Designing a nanobody against a DnaB-like N-terminal domain protein

The target is a protein from the Erwiniaceae annotated as containing a DNA helicase DnaB-like N-terminal domain, and the sequence used here may be only one domain of it. The site is mostly helical, with nonpolar residues lying among charged ones. The binder is a nanobody of 113 residues, numbered sequentially rather than by an antibody scheme.

Target sequence: MKKIIVPVSTDAMSRLDLERTIEGDLIEAILDSESFDEMCHRGIFERLNGALDINIDDYEDERITEAANLRVAREIISLEAEGLGEDNNIVQLLTMVDKAIEYDTGVFFFF

Starting nanobody: EVQLVESGGGVVQPGGSLRLSCVASRISLAGAVMAWYRQTPGNQRDWLATITSSDDTAYADSVKGRFTVSRDNAKNTVYLQMNSLRPEDTALYYCRDVLYDYWGQGTLVTVSS

Co-folded model of the target and the binder:
Amino acid sequence: MKKIIVPVSTDAMSRLDLERTIEGDLIEAILDSESFDEMCHRGIFERLNGALDINIDDYEDERITEAANLRVAREIISLEAEGLGEDNNIVQLLTMVDKAIEYDTGVFFFF
Amino acid sequence: EVQLVESGGGVVQPGGSLRLSCVASRISLAGAVMAWYRQTPGNQRDWLATITSSDDTAYADSVKGRFTVSRDNAKNTVYLQMNSLRPEDTALYYCRDVLYDYWGQGTLVTVSS
């Protein structure tokens, strides 16, 4: 099961790192295999990886933290989201990045 | 045919400064996500910094606080200001358009006493 996660506070993020999360700590998006494959085919993860020197893939978990990095990610995701409907996972990811910026936390990829 | 051309490399003493330029042709940098990399012989290219079309930036830890990426859309140019240079900064420096995967030919920076 593939998940994208945004902690709702810095305390929630600390608890996530310690595997001690409590109810209400996390905003979660669950990706089925079709949605994950579509995102990969659009190249969204490849572009994020190149821009931030990270490794979003299906081998290990990854994260984007710090406001500056989240804003770089936001621009890339926003460009990919153009013309897509609100039901698209890329548009959902954009909303989640906006939440991470608001909460001063991060976007976590558990693939 | 898109071209990215780096310039401004040269020889400088430790503690010195250089400003690299990356001029684009046949593509507008106004909507681009641009990055700087460097490469030493026998190694892969190392990422240094990224700048978005809205001037948001990200930096590798090894250069944070010493290097600054910036952009001048009127000149279709991205810059890398390098301060407090060290011998380990000696490398071939490249710019890249991250969204379309275009690379320049590189400009050589040598930091030696």
């Amino acid at each position: 099961m593939k998940k994208i996660i945004v902690p709702v506070s810095t305390d929630a993020m600390s608890r996530l790192d310690l595997e001690r999360t409590i109810e209400g700590d996390l905003i979660e998006a669950i990706l089925d295999s079709e949605s994950f494959d579509e995102m990969c085919h659009r190249g969204i993860f490849e572009r994020l990886n190149g821009a931030l020197d990270i490794n979003i893939d299906d081998y290990e978990d990854e994260r984007i933290t710090e406001a500056a990095n989240l804003r770089v990610a936001r621009e890339i995701i926003s460009l990919e989201a153009e013309g897509l409907g609100e039901d698209n996972n890329i548009v959902q990811l954009l909303t989640m990045v906006d939440k991470a910026i608001e909460y001063d936390t991060g976007v976590f990829f558990f693939f | 045919e898109v071209q990215l051309v780096e310039s401004g490399g040269g020889v400088v003493q430790p503690g010195g400064s250089l400003r690299l330029s990356c001029v684009a042709s046949r593509i507008s940098l106004a909507g681009a996500v641009m990055a700087w990399y460097r490469q030493t012989p026998g190694n892969q290219r190392d990422w240094l910094a990224t700048i978005t079309s809205s001037d948001d930036t990200a930096y590798a830890d090894s250069v944070k606080g010493r290097f600054t990426v910036s952009r001048d859309n009127a000149k279709n140019t991205v810059y890398l200001q390098m301060n407090s240079l060290r011998p380990e900064d000696t490398a071939l420096y490249y710019c890249r358009d991250v969204l379309y995967d275009y690379w320049g030919q590189g400009t050589l920076v040598t930091v030696s006493s």

All structures and outcomes here are computed, and no affinity is measured. Each mutant is made from the best design so far, called the template, and is compared with it.

At the start, the binder's CDR2 lies against target Ala51, Arg71, Val72 and Glu75. Val33 of CDR1 meets target Ile76, CDR3 reaches target Arg47, Gly50 and Ala51, and framework Tyr37 hydrogen-bonds to the backbone of target Gly50.

We begin in CDR2 with A58V, where the alanine only grazes target Leu52, Asn69 and Val72. The mutation is predicted to be helpful. Val58 rests against target Ala68, Asn69 and Val72, and its extra methyl groups probably fill space that alanine leaves empty. This mutant becomes the template.

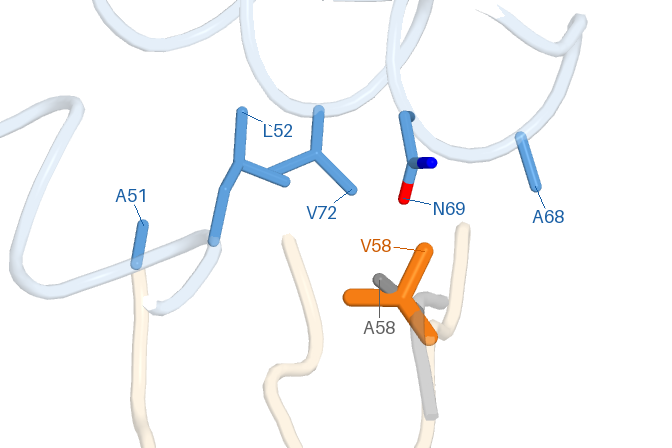
A58V beside target Ala51, Leu52, Ala68, Asn69 and Val72, with the old side chain gray, the new one orange and target residues blue. Only one of the repeated predictions is pictured each time, with dashes for its possible hydrogen bonds; the discussion ignores those that don't recur across predictions.

S54T changes a CDR2 serine that hydrogen-bonds to target Glu75. The mutant scores far below the template. Threonine keeps a hydroxyl, yet it hardly reaches Glu75, and binder Val98 loses contact with target Ala51. The added methyl may keep the hydroxyl from facing the carboxylate.

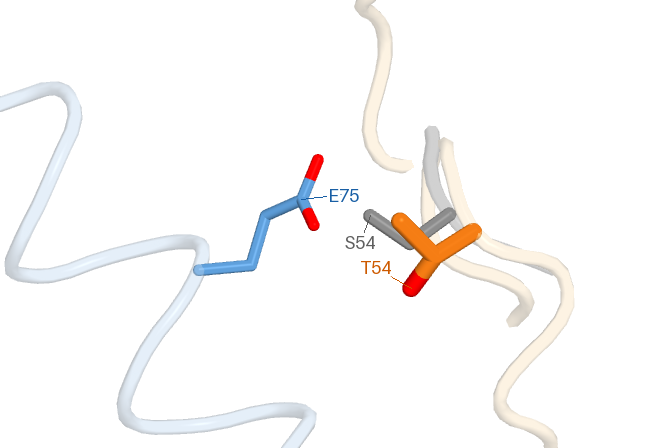
S54T with target Glu75.

T52V/T57G alters two CDR2 threonines: Thr52 lies against target Val72 and Glu75, while Thr57 just brushes target Ala68. The pair is predicted to be harmless, with no real gain, and the template stays. Both positions keep their contacts, although binder Tyr37 and Leu99 lose their hydrogen bonds to the target. Valine is nearly the shape of threonine, which suggests that shape matters more than the hydroxyl at position 52.

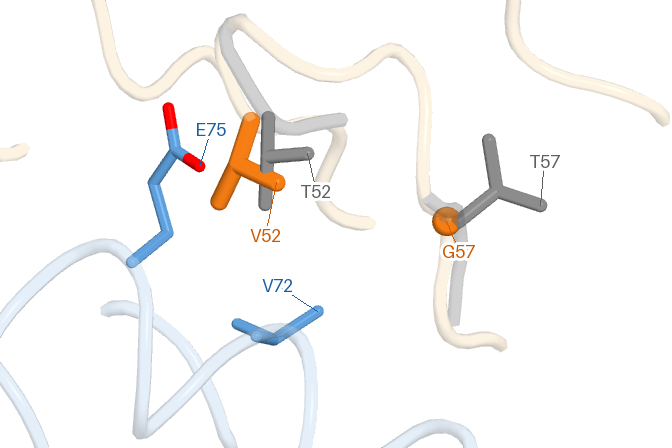
T52V/T57G with target Val72 and Glu75.

T52R puts arginine in place of that same threonine, beside target Val72 and Glu75. A much weaker binder is expected. The mutant cannot be placed reliably on the target, so there are no new contacts to read. Although arginine could in principle pair with Glu75, it is probably too long for this close fit.

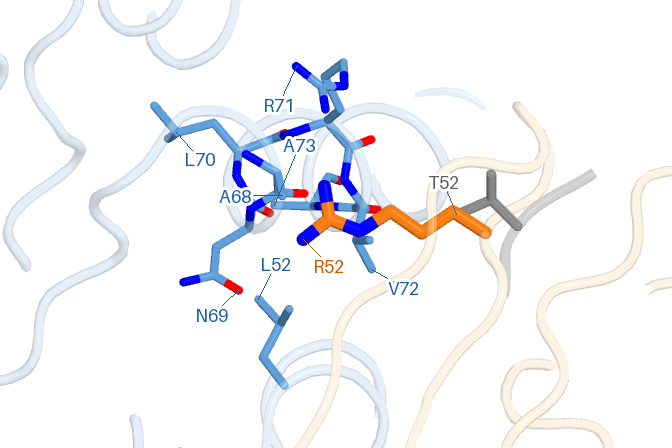
T52R laid onto the template's pose, near target Leu52 and the stretch from Ala68 to Ala73.

In CDR3, L99I replaces a leucine that touches target Ile76 and hydrogen-bonds through its backbone to target Arg47. The mutant scores about level with the template and is not adopted. Ile99 keeps both interactions and also reaches target Leu79, so the two aliphatic side chains seem to serve about equally well.

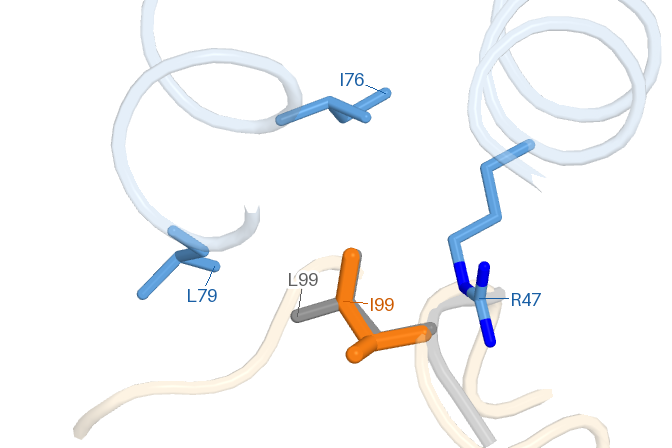
L99I with target Arg47, Ile76 and Leu79.

T57V/L99I combines that mutation of Leu99, the neighbor of target Arg47 and Ile76, with valine at Thr57, which skims target Ala68. Together they are predicted to be very harmful. Val57 has no stable partner, and Ile99 touches target Ile76 and Leu79 but lacks the backbone hydrogen bond. Binder Val33, Ser54 and Asp56 also lose interactions. Since L99I alone is neutral, suspicion falls on Val57 or the combination, though the contacts do not show why the effect spreads so far.

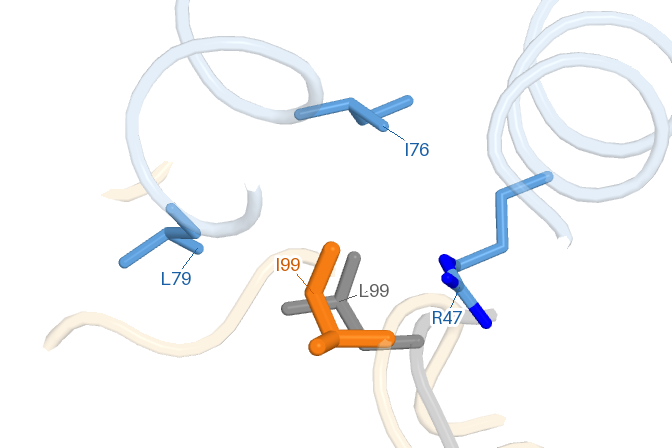
The L99I mutation of T57V/L99I, with target Arg47, Ile76 and Leu79.

S54D/D56E changes the serine bonded to target Glu75 and the CDR2 aspartate that lies along target Arg71 and forms a salt bridge with it. This mutant falls far below the template, with no dependable binding arrangement. Asp54 would face a like charge in Glu75, and the longer Glu56 might fit Arg71 poorly, but the two effects cannot be separated.

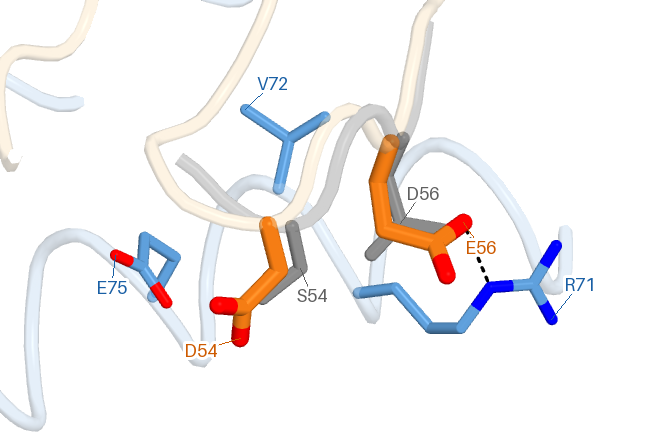
S54D/D56E with target Arg71, Val72 and Glu75.

With T57R, arginine replaces the threonine that has only a glancing contact with target Ala68. The change is predicted to be harmless but no improvement, so it is left behind. Arg57 touches Ala68 just as lightly. The side chain probably points toward solvent, where length and charge cost little.

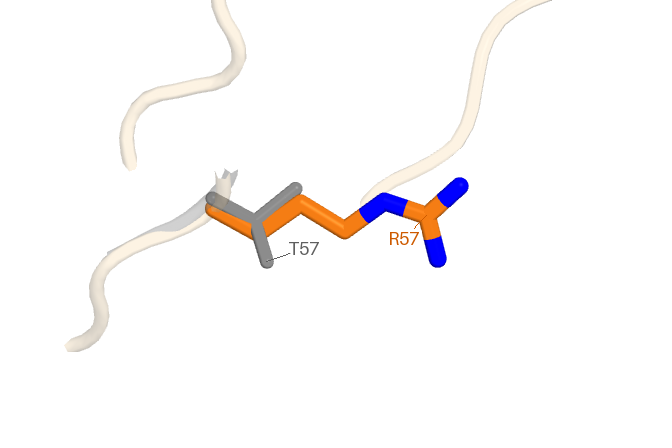
T57R, with no target residue close enough to be drawn.

T50D concerns a CDR2 threonine that sits against target Ala51 and hydrogen-bonds to its backbone. The mutant is expected to bind far more weakly, and its position on the target is uncertain. Burying a carboxylate is costly without a compensating partner, and this nonpolar patch probably offers none.

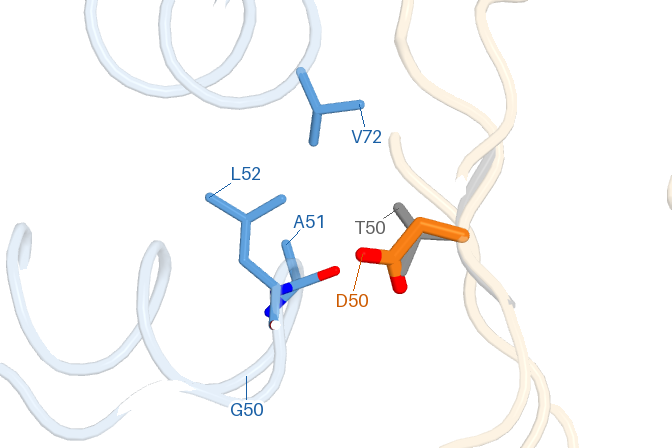
T50D laid onto the template's pose, with target Gly50, Ala51, Leu52 and Val72.

S54A removes the hydroxyl that bonds to target Glu75. The prediction is that this is very harmful, and no convincing complex forms. Alanine is too small to crowd anything, so the lost hydroxyl is the likely cause. Taken with the threonine result, this suggests that position 54 needs a hydroxyl on an unbranched side chain.

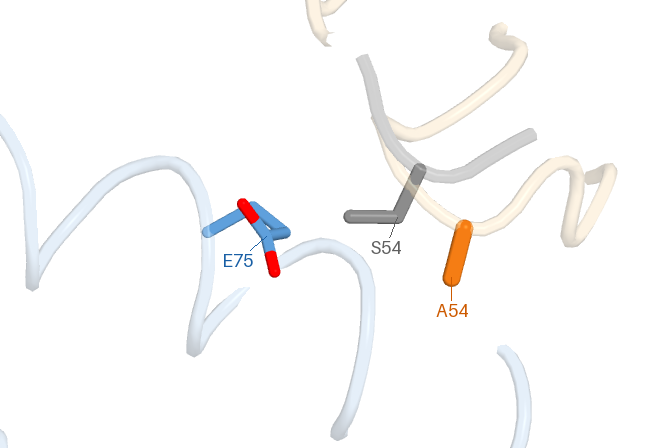
S54A with target Glu75.

V98Q replaces a CDR3 valine in contact with target Arg47 and Ala51. It scores far below the template, without a trustworthy placement. A plausible reason is that glutamine brings a polar amide to a spot where nonpolar contact is favored.

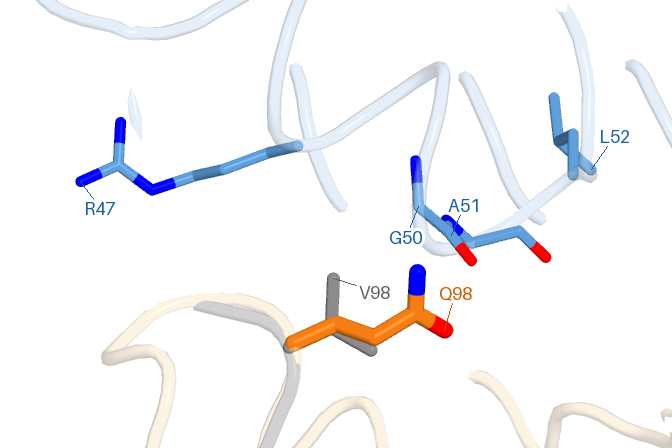
V98Q laid onto the template's pose, with target Arg47, Gly50, Ala51 and Leu52.

T52L/L99E changes the threonine against target Val72 and Glu75 and the leucine next to target Arg47 and Ile76. We expect a much weaker binder from this prediction, which yields no settled complex. Leucine may be too large at position 52, and glutamate would bring negative charge near target Ile76 and Glu80. Either could be responsible.

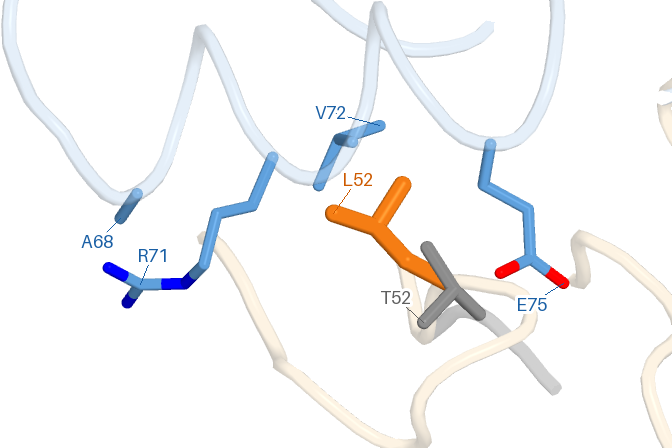
The T52L mutation of T52L/L99E laid onto the template's pose, with target Ala68, Arg71, Val72 and Glu75.

V33W/D56E enlarges both the CDR1 valine resting on target Ile76 and the aspartate paired with target Arg71. The combination is predicted to be strongly harmful and cannot be positioned with confidence. Tryptophan may collide with the target helix. However, D56E also occurs in the poorly scoring S54D/D56E and is never tested alone, so the blame remains open.

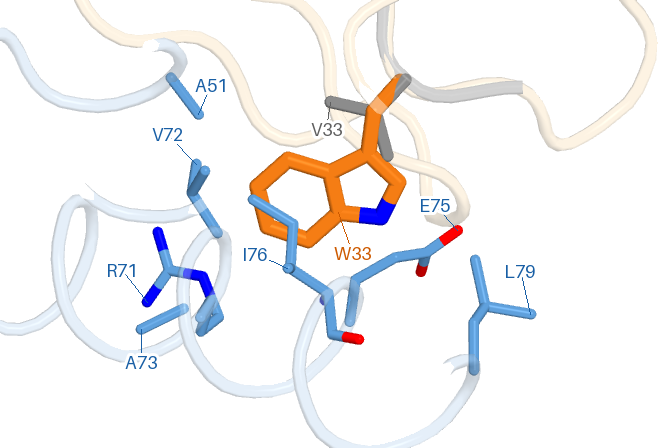
The V33W mutation of V33W/D56E laid onto the template's pose, with target Ala51, Arg71, Val72, Glu75, Ile76 and Leu79.

V58L lengthens the valine that contacts target Ala68, Asn69 and Val72. The mutant scores far below the template, and its binding arrangement is unresolved. Alanine, valine and leucine now form a size series, which suggests a small hollow that alanine underfills and leucine overfills.

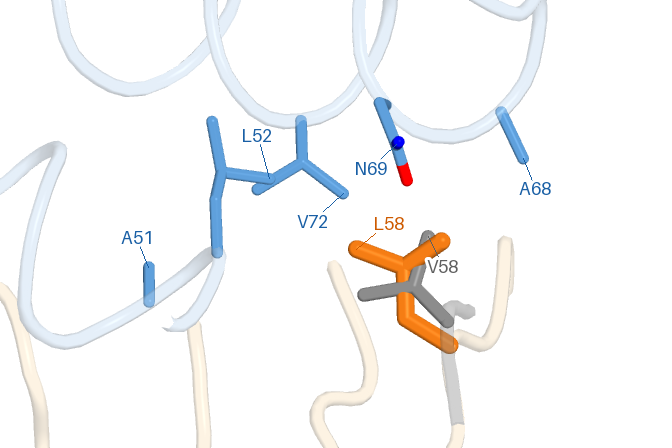
V58L with target Ala51, Leu52, Ala68, Asn69 and Val72.

T50W puts an indole ring in place of the threonine that touches and hydrogen-bonds to target Ala51. Much weaker binding is expected, and no reliable complex emerges. With aspartate also disfavored, position 50 appears to need a small, neutral side chain that can bond to the target backbone.

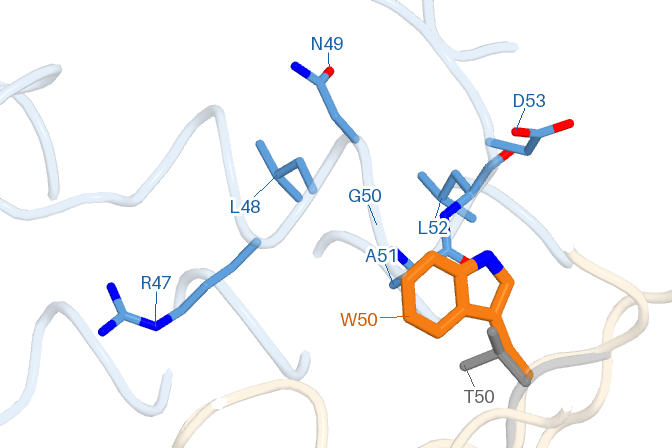
T50W laid onto the template's pose, beside the target stretch from Arg47 to Asp53.

R96H/L99W changes two CDR3 residues: Arg96, which grazes target Gly50, and Leu99, beside target Arg47 and Ile76. The pair is predicted to be harmful. His96 makes no lasting contact, while Trp99 keeps the backbone hydrogen bond and spreads over target Arg47, Leu79 and Glu80. Binder Ser54 loses its bond to target Glu75. The loss cannot be assigned to either mutation alone.

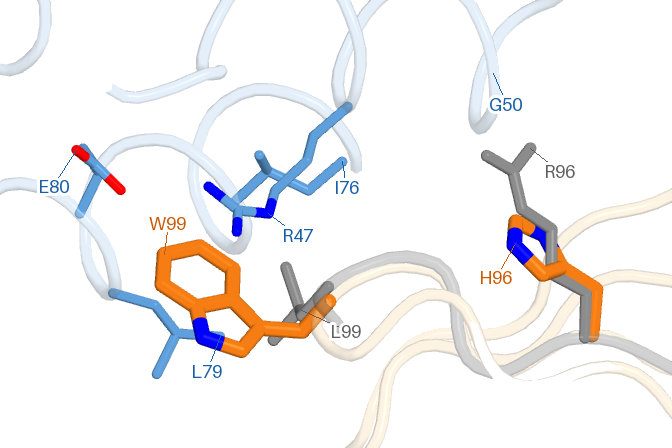
R96H/L99W with target Arg47, Gly50, Ile76, Leu79 and Glu80.

L99F substitutes phenylalanine for the same leucine, which touches target Ile76 and bonds to target Arg47. The mutant is expected to be a stronger binder. Phe99 retains the backbone hydrogen bond and lies across target Arg47, Leu79 and Glu80. Its flat ring probably covers Leu79 and the aliphatic stems of the charged residues better than leucine can. The template now carries A58V/L99F.

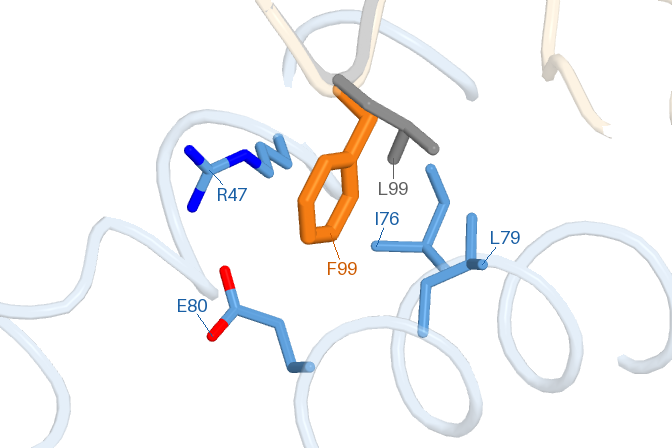
L99F with target Arg47, Ile76, Leu79 and Glu80.

F99R exchanges that ring, with its contacts to target Arg47, Leu79 and Glu80, for arginine. It scores below the template. Arg99 keeps the backbone hydrogen bond, but its side chain rests only on Leu79, and binder Asp101 comes near the like-charged target Glu46. The smaller covered surface is a likely cost.

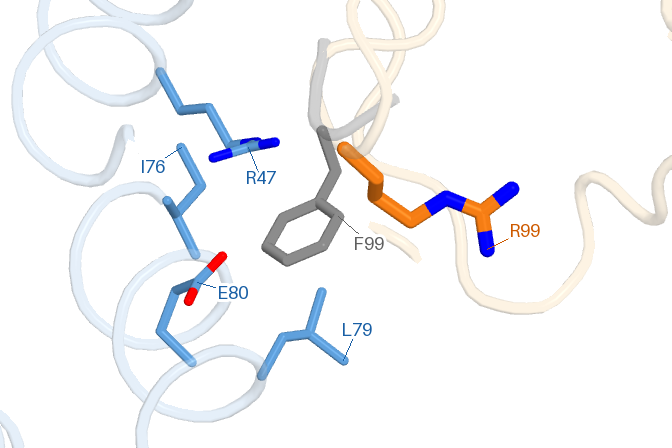
F99R with target Arg47, Ile76, Leu79 and Glu80.

V98F/F99R changes both Val98, against target Arg47 and Ala51, and Phe99, against target Arg47, Leu79 and Glu80. This mutant scores above the template and replaces it. Phe98 spans target Arg47, Gly50, Ala51 and Ile76. Arg99 gives up the backbone hydrogen bond but touches target Leu79 and forms a salt bridge with target Glu82. Binder Trp47 and Thr50 gain contacts with target Ala51 and Val72, respectively. Because F99R alone is predicted to be harmful, the gain depends on Phe98, which may supply nonpolar contact while letting arginine reach Glu82. Whether V98F would help on its own is untested.

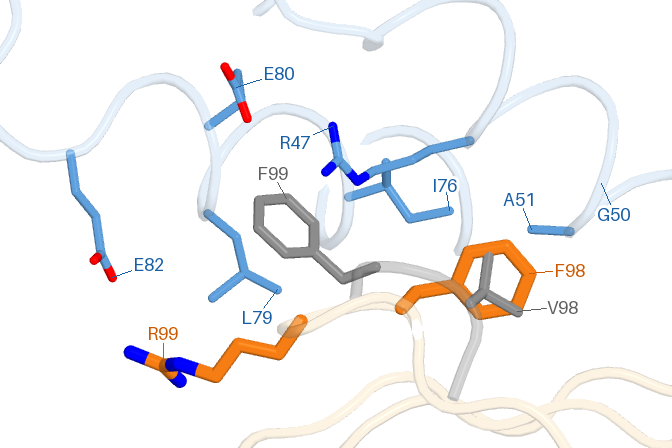
V98F/F99R with target Arg47, Gly50, Ala51, Ile76, Leu79, Glu80 and Glu82.

The best design overall is A58V/V98F/L99R, written relative to the start. It scores far above the starting nanobody, and its interface is predicted with confidence.

Final nanobody: EVQLVESGGGVVQPGGSLRLSCVASRISLAGAVMAWYRQTPGNQRDWLATITSSDDTVYADSVKGRFTVSRDNAKNTVYLQMNSLRPEDTALYYCRDFRYDYWGQGTLVTVSS

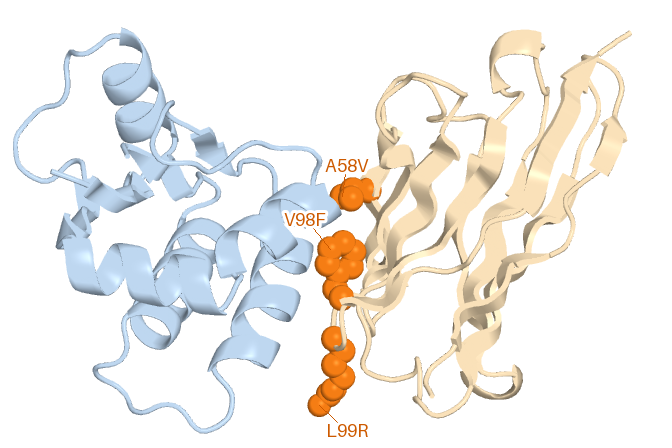
The final complex, with the target pale blue, the binder pale orange and the side chains that differ from the start as orange spheres.

The predictions favor a binder that meets this target with a compact CDR2 and larger side chains in CDR3. In CDR2, they favor threonine at 50 against target Ala51, a side chain of threonine's size at 52 against target Val72, and valine at 58 against target Ala68, Asn69 and Val72. Binder Ser53 hydrogen-bonds to target Glu75, and Asp56 pairs with target Arg71. Serine is also the preferred residue at 54, although its own bond to Glu75 is not evident in the final complex. Outside CDR2, binder Val33 covers target Ile76, while Tyr37 and Trp47 bond to the backbone of target Gly50 and Ala51.

In CDR3, the favored arrangement is phenylalanine at 98, over target Arg47, Gly50, Ala51 and Ile76, with arginine at 99 reaching target Glu82. If 98 remains valine, phenylalanine is preferred at 99. The predictions argue against extra bulk at 50, 52 and 58, negative charge at 50, replacement of Ser54 and a polar amide at 98. Position 57 accepts arginine, but the result with valine warns that even a residue with little target contact may not be free to vary.